# Editing a minibinder against a TACK group PIN domain protein

This site asks a binder to cover a greasy patch without leaving the charges around it stranded. The target, a PIN domain-containing protein from the TACK group, presents helices bearing leucine, valine, methionine and aromatic side chains, bordered by lysines, an arginine and several acids. Every structure here is modelled, and every effect on binding comes from calculation rather than experiment.

Target sequence: MPKITFIDSNVFIYVMLKDPSYGHVALDILTRFERGEEVGIISTLVLSQVFAHLARKKKWSAMDKFFEYIEGIPIRVIETTLKDFRRAKELKKKLNLPWRLWDDLIIVSQMERLNIKKIYSNDVDFDAISDVERVFR

Starting binder, 68 residues: QDEEDREFHREMRERRAKGEKVSPLYILLEAFDADSPDESGLSPEEREADRAFRRRFRKQVRELLAEQ

The binder meets the site mainly through helix 2, the loop after it and helix 3. Each round edits the incumbent, meaning the best design so far, and is compared with it. Target residues are labelled as such; all others are the binder's.

## L28Y and R54H

With L28Y and R54H, the binder is predicted to grip the target far worse. In the incumbent, L28 on helix 2 sits among target V15, M16, F66 and Y69, while R54 on helix 3 lies against the like-charged target K18. The variant cannot be placed reliably, so its contacts are unknown. Burying a hydroxyl in that greasy patch may be costly, but neither edit is tested alone, and both are dropped.

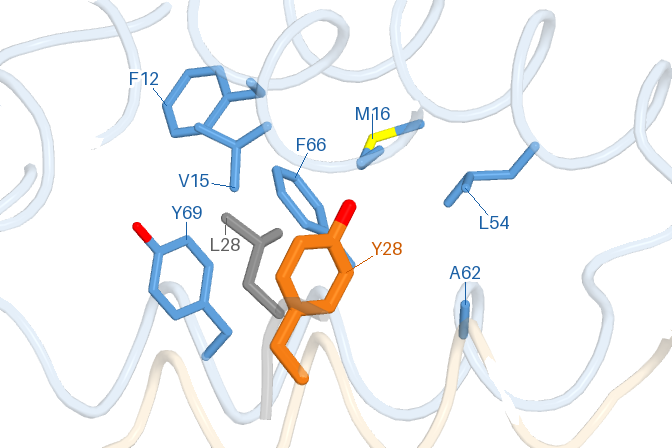
L28Y near target V15, M16, F66 and Y69, with the old side chain gray, the new one orange and target residues blue. These views use one predicted model apiece and draw its polar contacts as dashes; the discussion ignores those that don't recur across predictions.

## F32Y and F53L

F32Y with F53L leaves the predicted hold looser than the incumbent's. On helix 2, Y32 keeps target M16, L17, L54 and K59 but loses target K57 and the backbone hydrogen bond to target K59. On helix 3, L53 still meets target K18, G23 and H24 but no longer reaches target V15. Either change could be responsible, and the pair is set aside.

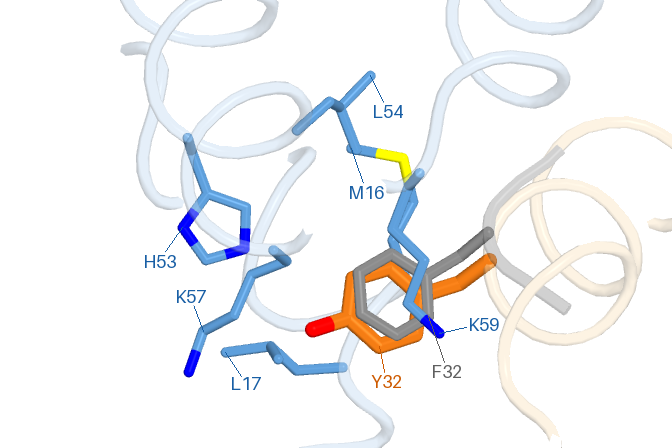
F32Y beside target M16, L17, L54, K57 and K59.

## D35L and D50E

The D35L and D50E variant binds, by prediction, about as strongly as the incumbent. Loop residue D35 hydrogen-bonds to target S61 and the backbone of target W60 and S61; leucine gives up these bonds and only rests against target K59. E50 on helix 3 makes fuller contact with target K18 than aspartate does. The changes may offset each other or both matter little. The incumbent stays.

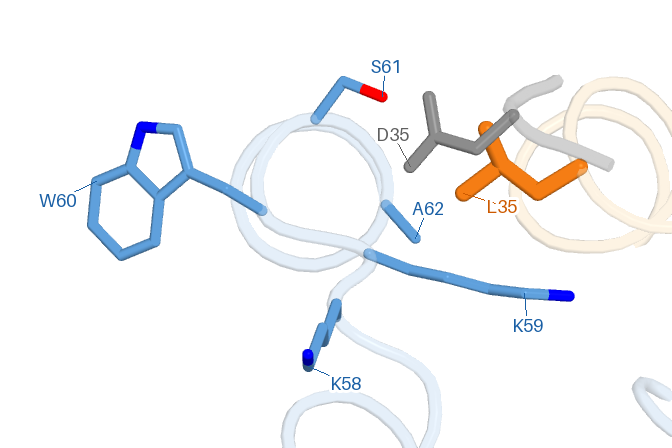
D35L beside target K59, W60 and S61.

## E63K

For E63K, we'd expect binding on par with the incumbent's. E63 on helix 3 only grazes target R35, and lysine puts a like charge near it. The flexible side chains can probably avoid each other in solvent. The edit is not kept.

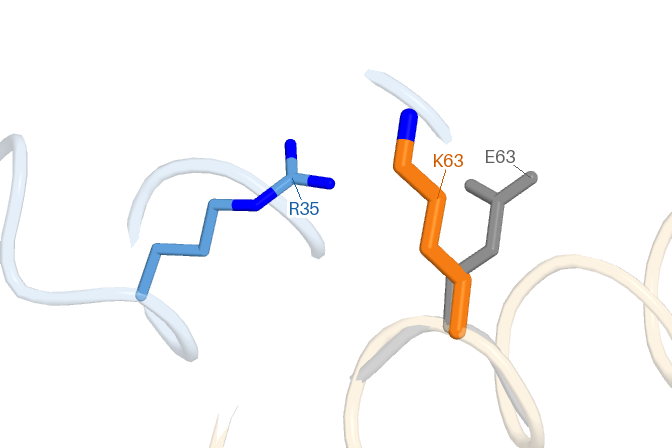
E63K near target R35.

## F32Y

F32Y alone is predicted to enhance affinity. The tyrosine retains target M16, L54 and K59, including the backbone hydrogen bond, and trades target L17 and K57 for target A62. Nearby, L25 shifts from target L27 and L30 to target V15 and Y69, and R16 loses its salt bridge to target E68. The hydroxyl has no evident partner, so the gain may come from a reseating of helix 2.

This variant becomes the incumbent. It also points to F53L, alone or in combination, as the liability in the earlier pair.

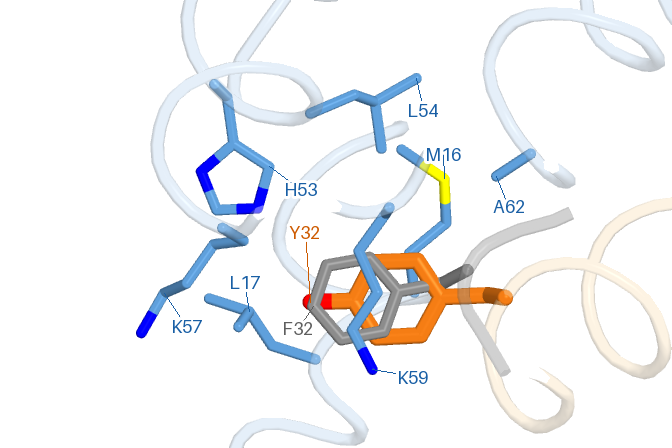
F32Y among target M16, L54, K59 and A62.

## L25M

With L25M, the modelled grip is about the same. Methionine at this helix 2 position keeps target V15 and Y69 and the backbone hydrogen bond to target E34, and also reaches target L27 and L30. A flexible greasy chain seems to fit, but the extra reach brings no clear benefit, so L25 stays.

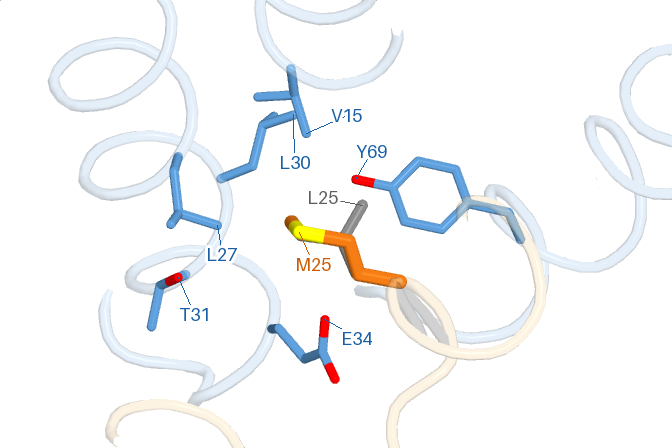
L25M among target V15, L27, L30, E34 and Y69.

## L29M and Q60K

L29M with Q60K tightens the predicted hold. On helix 2, M29 keeps leucine's contacts with target V15 and M16 and extends to target K18. On helix 3, Q60 hydrogen-bonds to target D28 and T31; K60 instead forms a salt bridge with target D28 and still lies along target L27, though it comes near the positive target R35. Longer reach and charge pairing are both plausible contributors, and the credit cannot be divided. Both edits join Y32 in the new incumbent.

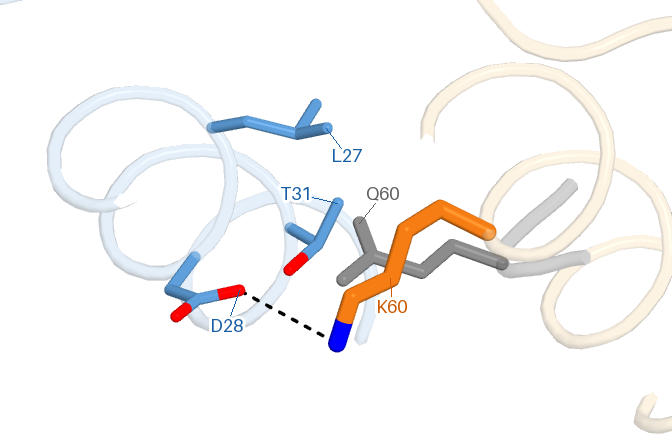
Q60K beside target L27, D28 and T31.

## L28F and M29W

The L28F and M29W variant is computed to bind far less strongly than the incumbent. F28 keeps target M16, A62, F66 and Y69 and adds target K65. W29 hydrogen-bonds to the backbone of target V15 but loses target M16. Two larger rings side by side may crowd helix 2, although the contacts alone do not explain so large a drop. Neither is kept.

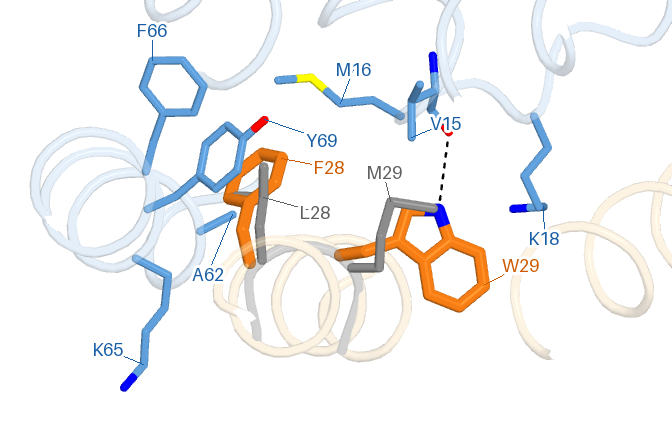
L28F and M29W near target V15, M16, K18, F66 and Y69.

## R56Y

For R56Y, we'd expect binding to match the incumbent's. R56 on helix 3 forms a salt bridge with target D28 and a hydrogen bond to the backbone of target H24. Tyrosine lies against target H24 and L27 and hydrogen-bonds to target D28, apparently an even trade. R56 stays.

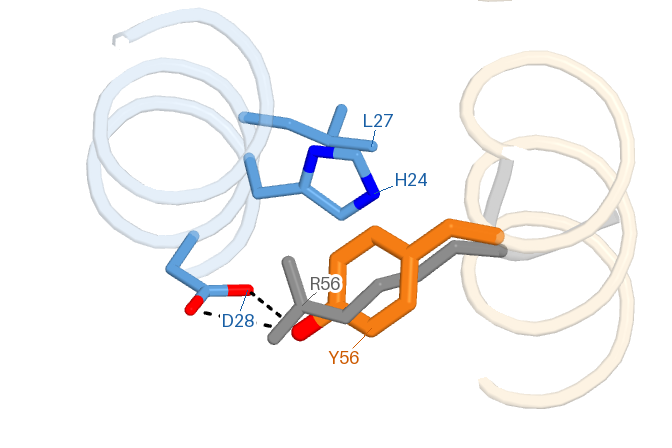
R56Y beside target H24, L27 and D28.

## I27L

I27L is predicted to preserve affinity. In the incumbent, this helix 2 residue only brushes target K65 and E68, and leucine brushes just the lysine. With so little contact, the branching of the side chain probably matters little. The edit is dropped.

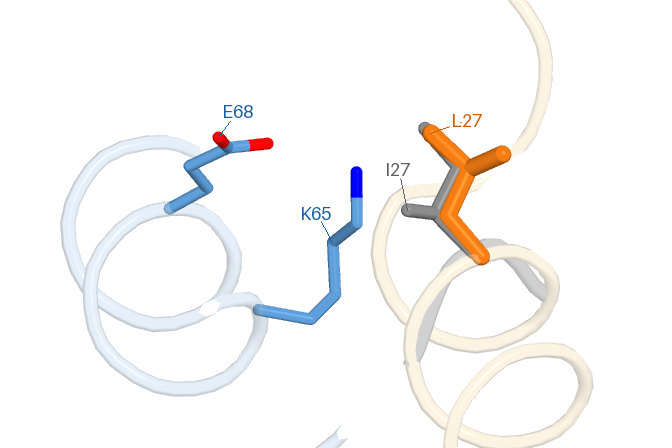
I27L near target K65 and E68.

## H9D and D50F

With H9D and D50F, the binder should grip about as well as before, according to the model. Position 9 on helix 1 has no consistent target contact in either form. F50 leans on target K18, which D50 hardly reaches. As with glutamate earlier, more contact here comes with no net gain, and the incumbent stands.

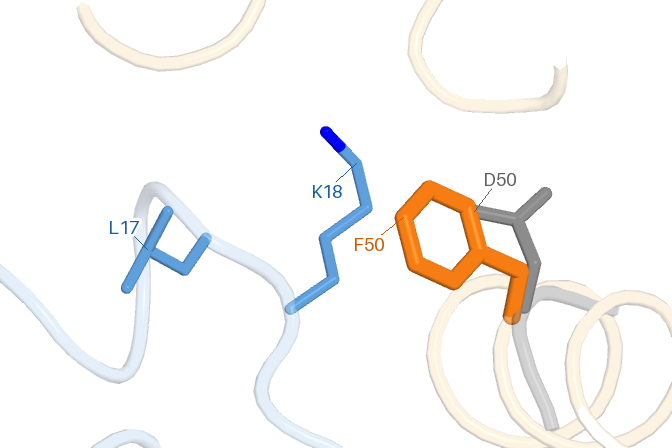
D50F near target L17 and K18.

## Y32L and E67G

Y32L with E67G loosens the predicted hold. Leucine keeps target M16, K59 and A62 but loses target L54 and the backbone hydrogen bond to target K59. Glycine, a poor helix former, removes the salt bridge to target R35 near the end of helix 3. F53 also slips from target H24 and L27. Either edit could account for the decline, and both are discarded.

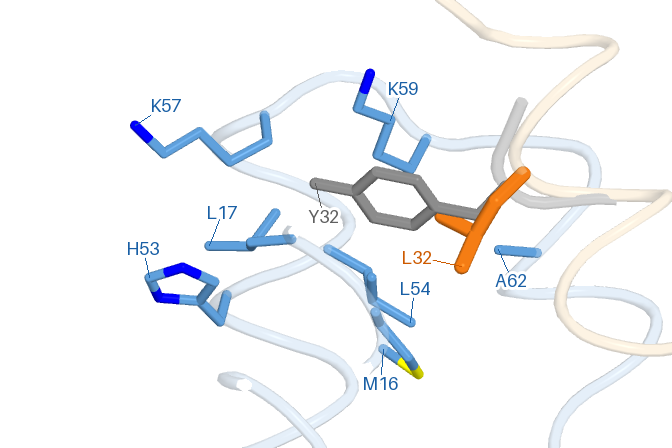
Y32L among target M16, L54, K59 and A62.

## P24H

The P24H variant is modelled as binding about as strongly as the incumbent. Early in helix 2, histidine covers the same target E34, Y69, G72 and I73 as proline, and adds hydrogen bonds involving target E34 and G72. These may only repay the loss of proline's rigidity and of bonds to water. P24 stays.

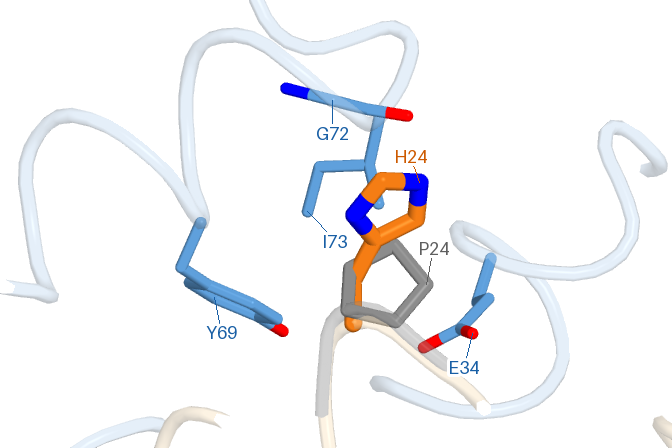
P24H beside target E34, Y69, G72 and I73.

## R56F

For R56F, expected binding is level with the incumbent's. Phenylalanine rests on target H24 and L27, with neither arginine's hydrogen bond nor its salt bridge to target D28. Together with R56Y, this suggests that ring contact can replace the polar interactions, perhaps because K60 also pairs with that acid. The edit is not adopted.

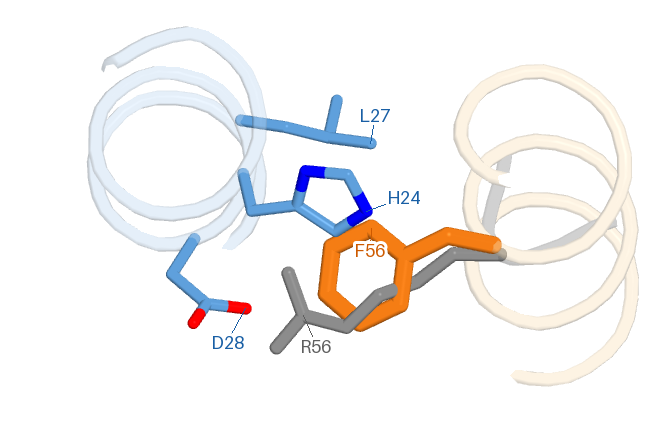
R56F beside target H24, L27 and D28.

## L28F

L28F alone comes out as affinity-preserving in the prediction. The ring again adds target K65 to leucine's contacts, while M29 loses target K18 and R56 loses its salt bridge. Since phenylalanine is tolerated here, the earlier large drop implicates M29W, by itself or next to F28. L28 is retained.

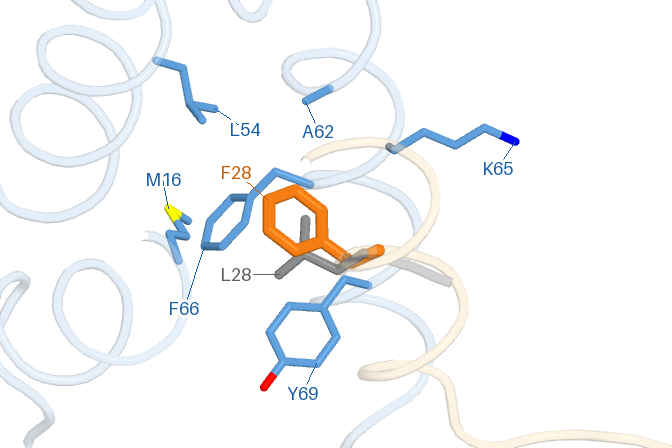
L28F among target M16, A62, K65, F66 and Y69.

## E67K

With E67K, the predicted grip is about unchanged. Lysine still touches target R35, but a like-charge pairing replaces the salt bridge. That bridge seems to contribute little, which makes its loss an unlikely explanation for the Y32L and E67G result. E67 stays.

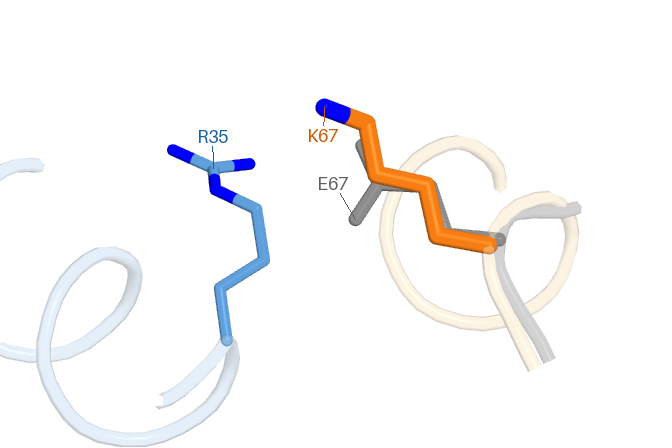
E67K beside target R35.

## S36Q

S36Q leaves the computed hold much as it was. In the loop, serine only skims target K59, whereas the longer glutamine reaches target K58. This contact at the rim appears to add little, and it is not carried forward.

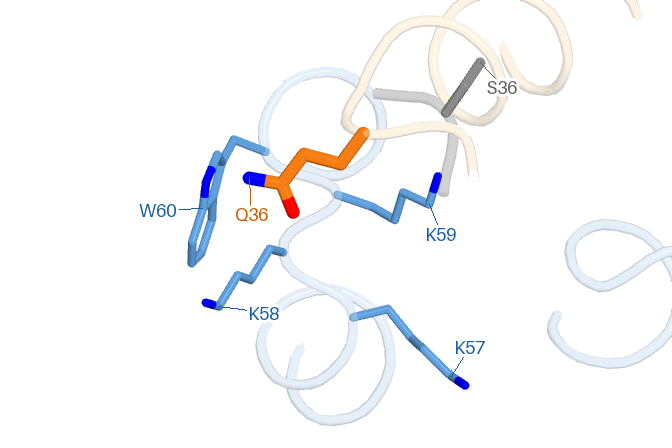
S36Q near target K58 and K59.

## L25F and F53L

The L25F and F53L variant is predicted to bind far less strongly than the incumbent. F25 keeps target Y69 and gains target V15 and L27, but loses target L30 and the backbone hydrogen bond to target E34. F53 spans target V15, K18, G23, H24 and L27, whereas L53 retains only target K18. This fits the earlier suspicion of F53L, though L25F may share the blame. Both are dropped.

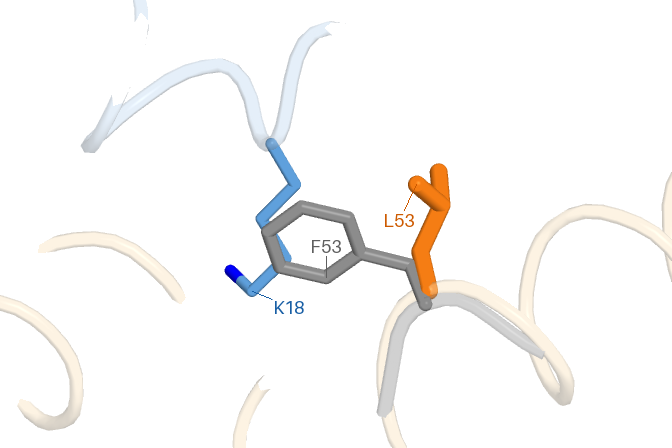
F53L near target K18, with the old binder laid onto the new pose.

## The resulting design

The best design overall carries L29M, F32Y and Q60K. It is predicted to bind far better than the start, and its interface is modelled with confidence.

Final sequence: QDEEDREFHREMRERRAKGEKVSPLYILMEAYDADSPDESGLSPEEREADRAFRRRFRKKVRELLAEQ

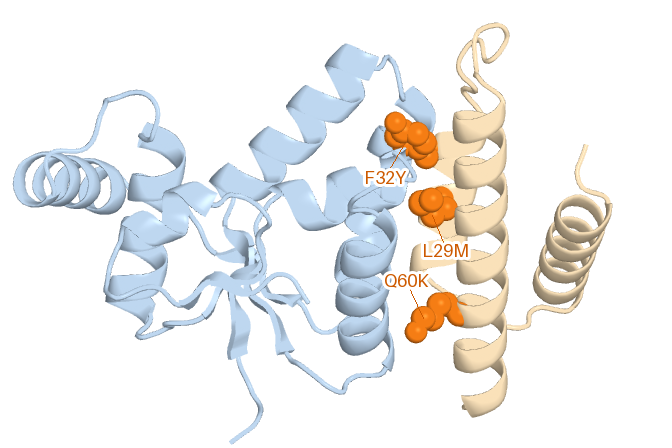
The whole final complex, with the target pale blue, the binder pale orange and the side chains that differ from the start as orange spheres.

## What this target wants

The predictions favor a hydrophobic face on helix 2, supported by helix 3. Position 32, against target M16, L54, K59 and A62, does best with tyrosine, the only edit shown to help by itself. Position 25 accepts leucine or methionine, and position 28 accepts leucine or phenylalanine over target F66 and Y69. Methionine at 29 and a lysine at 60 that pairs with target D28 are favored together. Position 53 appears to need its phenylalanine to span target V15 through L27.

Positions 24 and 56 make substantial contact but tolerate the alternatives tried. Conservative changes at 27, added contact at 36 and 50, and charge reversals near target R35 make little predicted difference.

The predictions argue most clearly against leucine at 53 and tryptophan at 29. L28Y, R54H, L25F, Y32L and E67G also call for caution, although each appears only in a pair that fares worse.